# Mutating a minibinder against an Acidobacteriota protein

The target is the 6-phosphogluconate dehydrogenase NADP-binding domain-containing protein from unclassified Acidobacteriota.

Target sequence, possibly one domain: MTRTPVGMIGLGIMGSAMSANLIKAGNDVIGYDILAKRRQAHRRAGGHIARSCSDVGSRASVVMSNRR

Starting binder: DFRMNLVAAPGAGSRSTQRAFALFGRLLEEEIEKAPHGSPRERRRRERFLEREARRARREGLISDEQARILIAFVRFFFALLQ

Structures and outcomes are computed, not measured: each binding change reflects how a prediction model rates that variant's interface.

## Step 1: L81M

L81M is predicted to destabilize the complex greatly. In the binder's third helix, L81 rests against target M14, A17 and M18, while methionine keeps only M14. Binder L6 gains target V62, but binder F78 loses M14 and M18, and binder V7 loses its packing with V63. Branched leucine probably fills this patch better than a flexible chain does. The starting design remains the parent.

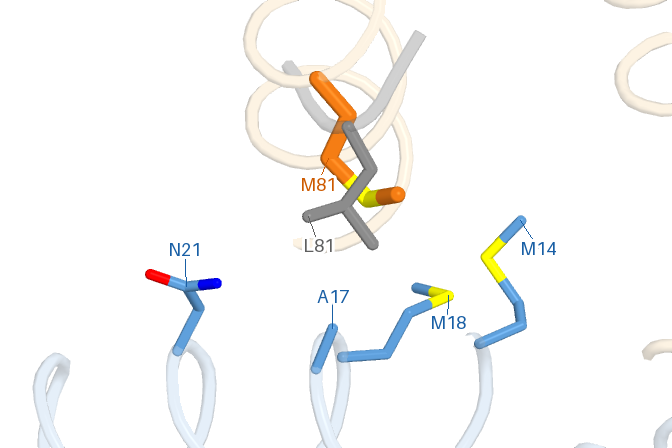
Binder L81M beside target M14, A17, M18 and N21, with the old side chain gray, the new one orange and target residues blue. In every panel, a dashed line is a polar contact in that particular model; a bond that most other predictions lack is treated as absent in the text.

## Step 2: R3T+L6F

With R3T+L6F, predicted binding is much weaker. Both sites lie on the binder's strand, where R3 forms a backbone hydrogen bond with target R67, despite their like charges, and L6 touches target M64. The variant cannot be placed reliably, so contacts do not show which mutation is responsible. Neither is kept.

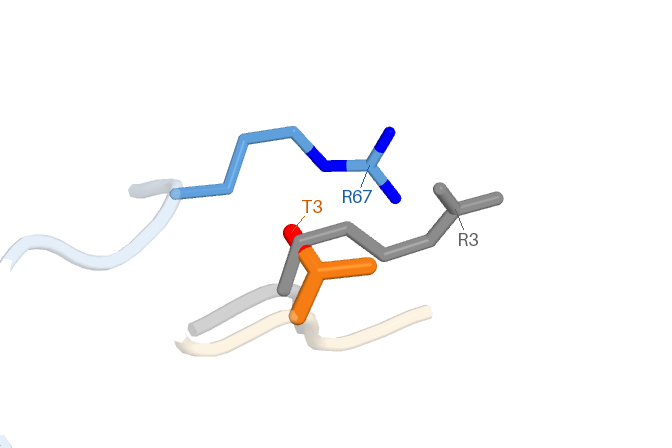
Binder R3T beside target R67.

## Step 3: L6W+E66A

L6W+E66A is far less likely to bind, by the model. In the parent, binder L6 meets target M64, and E66 in the third helix lies against target R3. Tryptophan may crowd the strand and alanine may fall short of the arginine, but no dependable arrangement emerges to test either idea. The parent stands.

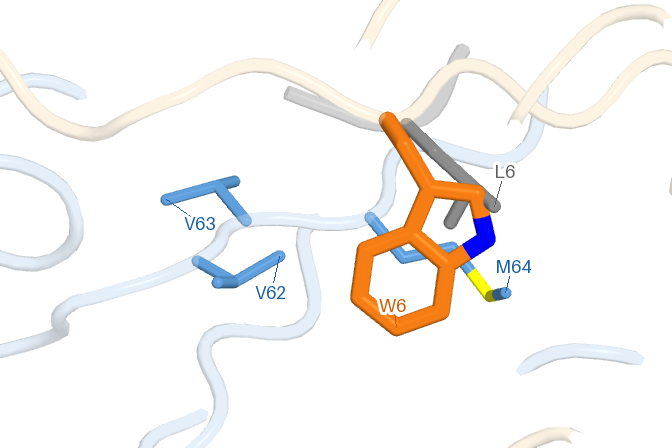
Binder L6W with target V62, V63 and M64.

## Step 4: A9V

Predicted binding drops sharply with A9V. In the loop after the binder's strand, A9 nestles against target S61 and shares a backbone hydrogen bond with it. Valine's branched side chain may fit poorly here, although the variant's placement is too uncertain to tell. Alanine stays.

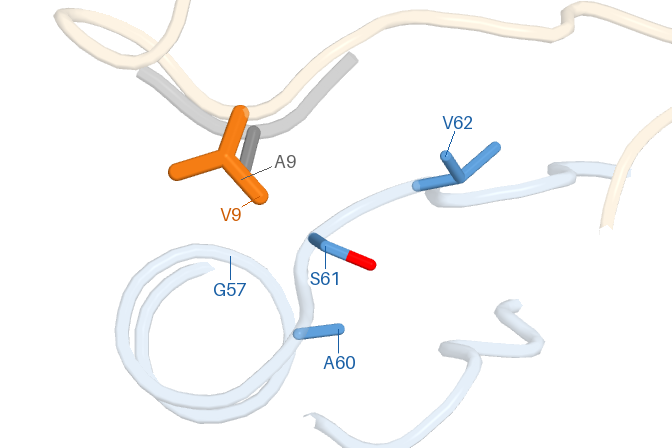
Binder A9V among target G57, A60, S61 and V62.

## Step 5: M4I+N5T

M4I+N5T is predicted to stabilize the complex. On the binder's strand, M4 sits against target M64, whereas I4 only grazes M64 and S65. T5 preserves the backbone hydrogen bond to target S65, and binder F2 gains contact with target R67 and R68.

Isoleucine and threonine both branch at the beta carbon and favor extended backbones, so they may steady the strand for pairing with the target. Their separate contributions are unknown, and both enter the new parent.

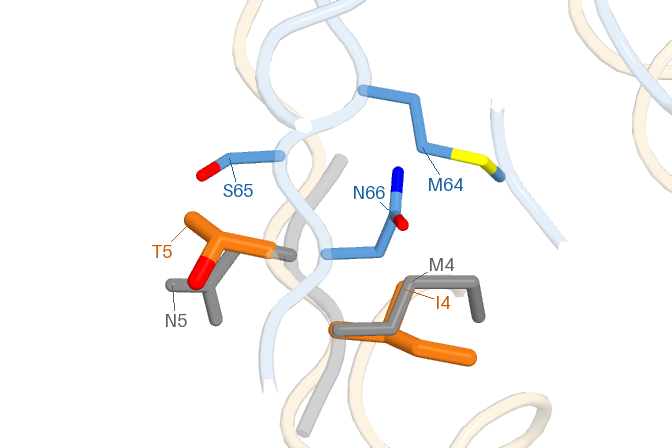
Binder M4I+N5T alongside target M64, S65 and N66.

## Step 6: I4L+Q67M

I4L+Q67M makes predicted binding much weaker. Locally, light contacts become closer: binder L4 meets target V62 and M64, and M67 in the third helix meets target S61 and V62.

However, the binder shifts. Its R3 now bonds to the backbone of target S65, its D1 takes over the bond to target R67, and its F2 leaves R67 and R68 and gains M64. The strand appears to slip out of register, which may outweigh the added packing. The parent is unchanged.

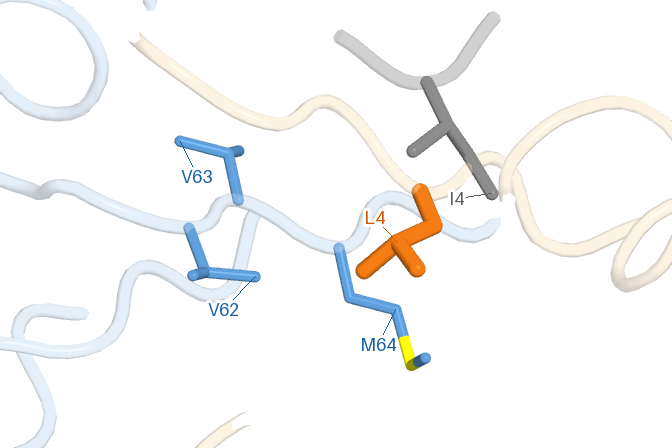
Binder I4L near target V62, V63 and M64, with the old binder laid onto the new pose.

## Step 7: D1W+F78M

The model makes D1W+F78M much less likely to bind. The binder's terminal D1 only brushes target R67 and R68, while F78 in the third helix covers target M14 and M18. Losing that ring could be costly, but the variant has no reliable placement and the tryptophan may also matter. Both mutations are dropped.

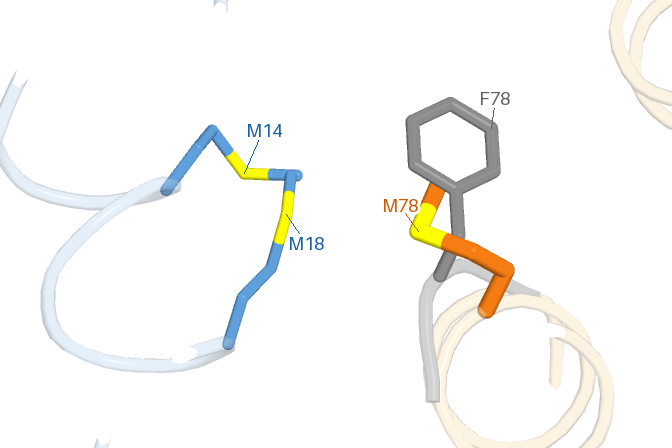
Binder F78M facing target M14 and M18.

## Step 8: F74L

Predicted binding is stronger with F74L. From the binder's third helix, F74 reaches target V6, M18, L22, V62 and M64. Leucine retains only M18 and L22, while binder Q67 gains contact with target V62. A smaller hydrophobic side chain may let the helix settle more comfortably, even though it touches less of the target itself. F74L joins the parent.

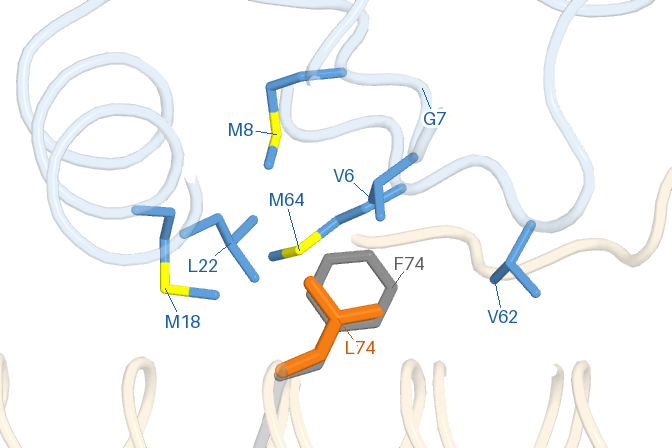
Binder F74L amid target V6, G7, M8, M18, L22, V62 and M64.

## Step 9: G11I

G11I is predicted to destabilize the complex severely. This binder loop glycine has no steady contact with the target, and the variant's placement is uncertain, so contacts do not explain the result. The loop may need backbone angles that glycine allows and isoleucine resists. G11 is retained.

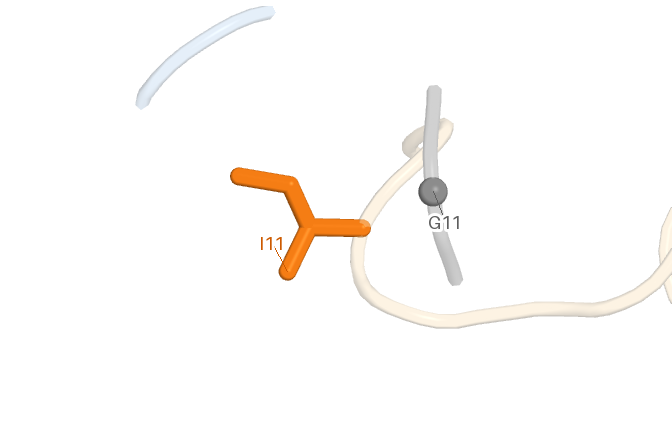
Binder G11I, with no target residue close enough to draw.

## Step 10: V7I+F77A

V7I+F77A is more likely to bind, by the model. On the binder's strand, I7 keeps valine's backbone hydrogen bond and packing with target V63. In the third helix, F77 lies across target M18, N21, L22 and A25; alanine still touches M18 and L22, and its backbone hydrogen bonds to N21.

Binder I4 and I32 now reach target M14, binder L74 trades target M18 for V6, and binder F2 loses target N66. Removing the ring may allow closer seating, although neither mutation is tested alone. Both carry forward into the parent.

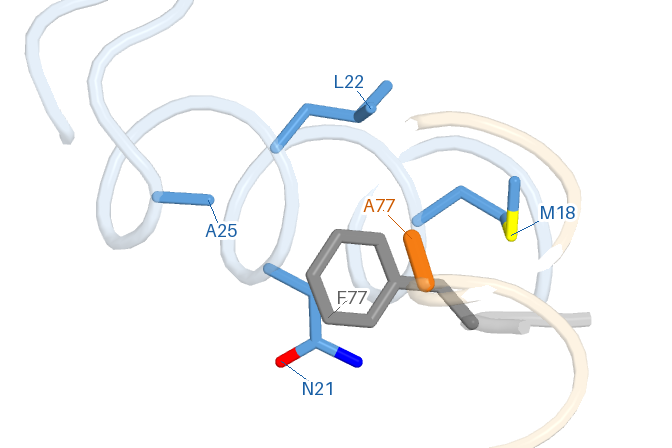
Binder F77A against target M18, N21, L22 and A25.

## Step 11: L6F

L6F alone leaves predicted binding far weaker. Phenylalanine touches target M64, as leucine does, but its strand neighbors lose packing: binder I4 with target M14, and binder I7 with target V63. The larger ring seems to disturb the fit of the surrounding strand. The parent keeps leucine.

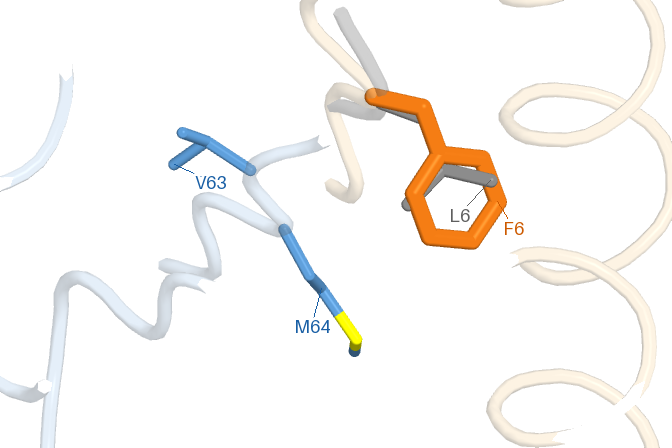
Binder L6F beside target V63 and M64.

## Step 12: L6F+E60R

A large destabilization of the complex is predicted for L6F+E60R. Position 60, in the binder's second helix, makes no steady target contact with either charge. F6 still meets target M64, and binder I4 and I7 lose the same packing as in step 11. New contacts from binder F2 to target N66 and binder E66 to target T4 apparently cannot compensate. The pair is discarded.

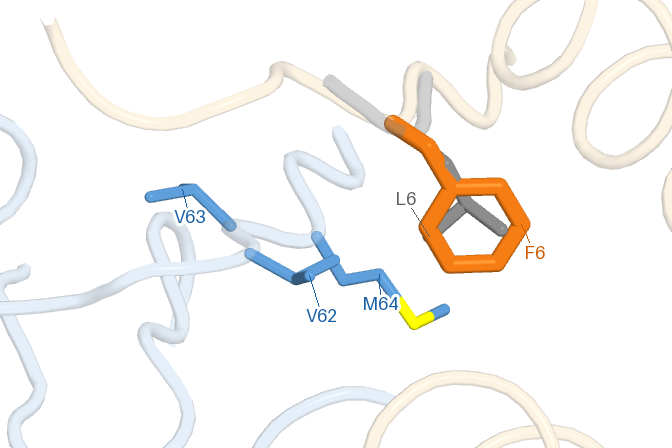
Binder L6F near target V62, V63 and M64.

## Step 13: R3A+F78L

R3A+F78L gives weaker predicted binding. Binder A3 keeps the backbone hydrogen bond to target R67 but loses arginine's packing against it. Binder L78 holds target M18 but, unlike phenylalanine, misses M14, which binder I4 also loses. Reduced packing at either site could explain the decline, and the parent stays.

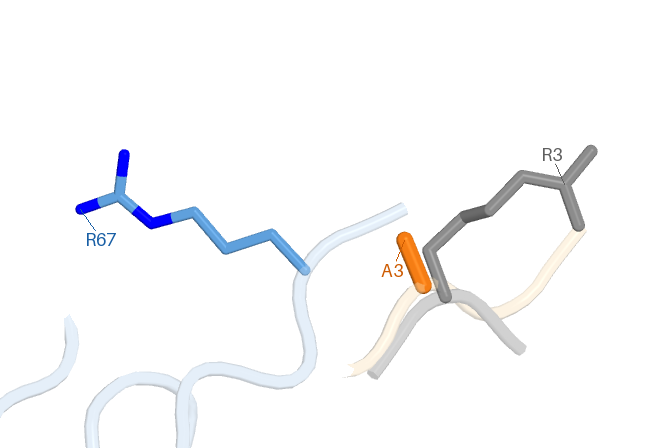
Binder R3A beside target R67.

## Step 14: L6F+L81A

By the model, L6F+L81A is much less likely to bind. Shortening binder L81 keeps target A17 but gives up M18. F6 remains on target M64, while binder I7 loses its packing with V63, and binder I4 and I32 both lose M14. L6F alone already brings a large predicted loss, so the cost of L81A is unclear. Neither carries forward.

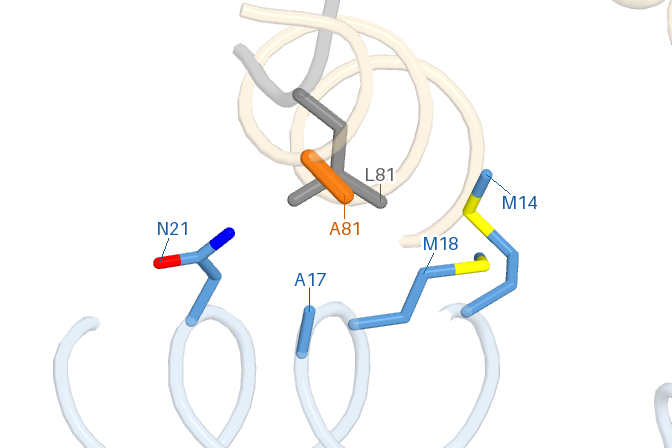
Binder L81A with target M14, A17, M18 and N21.

## Step 15: L6F+A9V

L6F+A9V is predicted to destabilize the complex strongly. Binder V9 preserves the backbone hydrogen bond to target S61 but lacks alanine's packing there. F6 stays on target M64, with the familiar losses at binder I4 and I7. Each mutation also fares poorly alone, and the parent is retained.

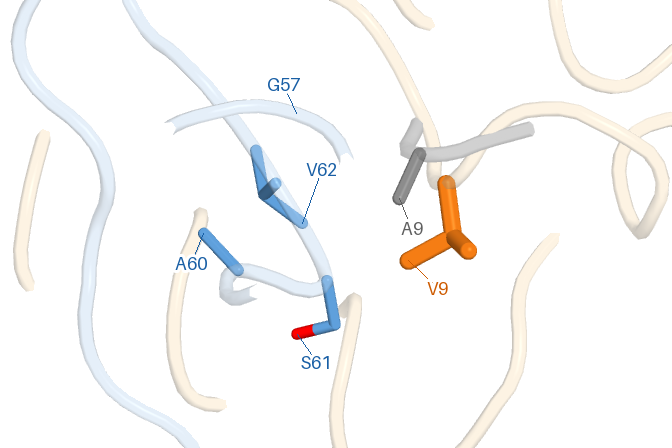
Binder A9V near target G57, A60, S61 and V62.

## Step 16: L6F+L28F

With L6F+L28F, predicted binding is weaker. In the binder's first helix, L28 has no steady target contact, whereas phenylalanine just reaches target M18. F6 keeps target M64, but binder I4 and I32 lose M14, and binder I7 loses its packing with V63. The decline is milder than with L6F alone, so F28 may partly compensate, though the contacts hardly explain how. The parent stands.

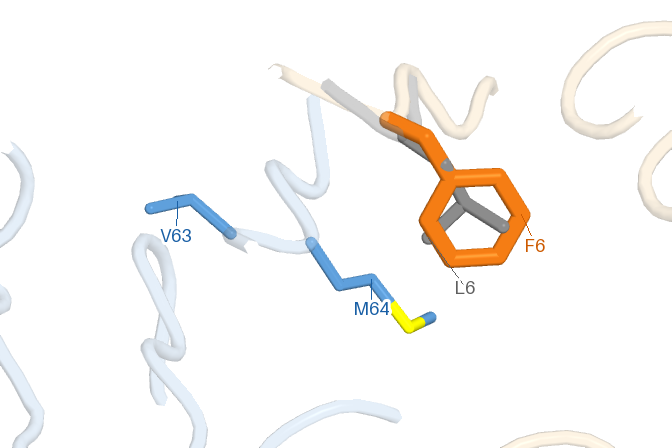
Binder L6F alongside target V63 and M64.

## The final design

The best design is the parent from step 10, carrying M4I+N5T+V7I+F74L+F77A. Its predicted binding is much stronger than that of the starting design, and its interface is modelled with confidence.

Final binder: DFRITLIAAPGAGSRSTQRAFALFGRLLEEEIEKAPHGSPRERRRRERFLEREARRARREGLISDEQARILIALVRAFFALLQ

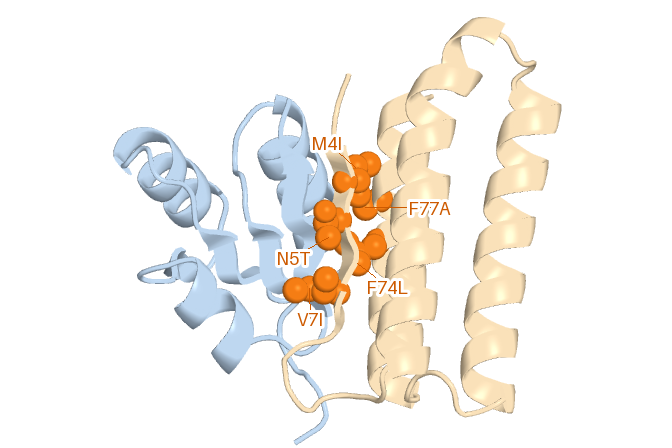
The whole final complex, with the target pale blue, the binder pale orange and side chains that differ from the start as orange spheres.

## What this target wants from a binder

The predictions favor a strand and adjoining loop paired in register with the target's backbone: binder positions 3, 5, 7 and 9 bond to target R67, S65, V63 and S61, respectively. Beta-branched I4, T5 and I7 suit this strand, though all arrive in paired mutations. Leucine is preferred at binder position 6, alanine at 9 and glycine at 11.

The binder's third helix covers the target's hydrophobic face, with I70 against target V6 and V62. Near target L22, the predictions favor modest side chains: leucine at binder position 74 and, alongside V7I, alanine at 77. Binder F78 and L81 are worth keeping over target M14, A17 and M18, with binder F2, I4 and I32 also surrounding M14.

The predictions argue against aromatic residues at binder position 6, branched replacements at 9 and 11, methionine at 81, and added packing that comes with a shifted strand.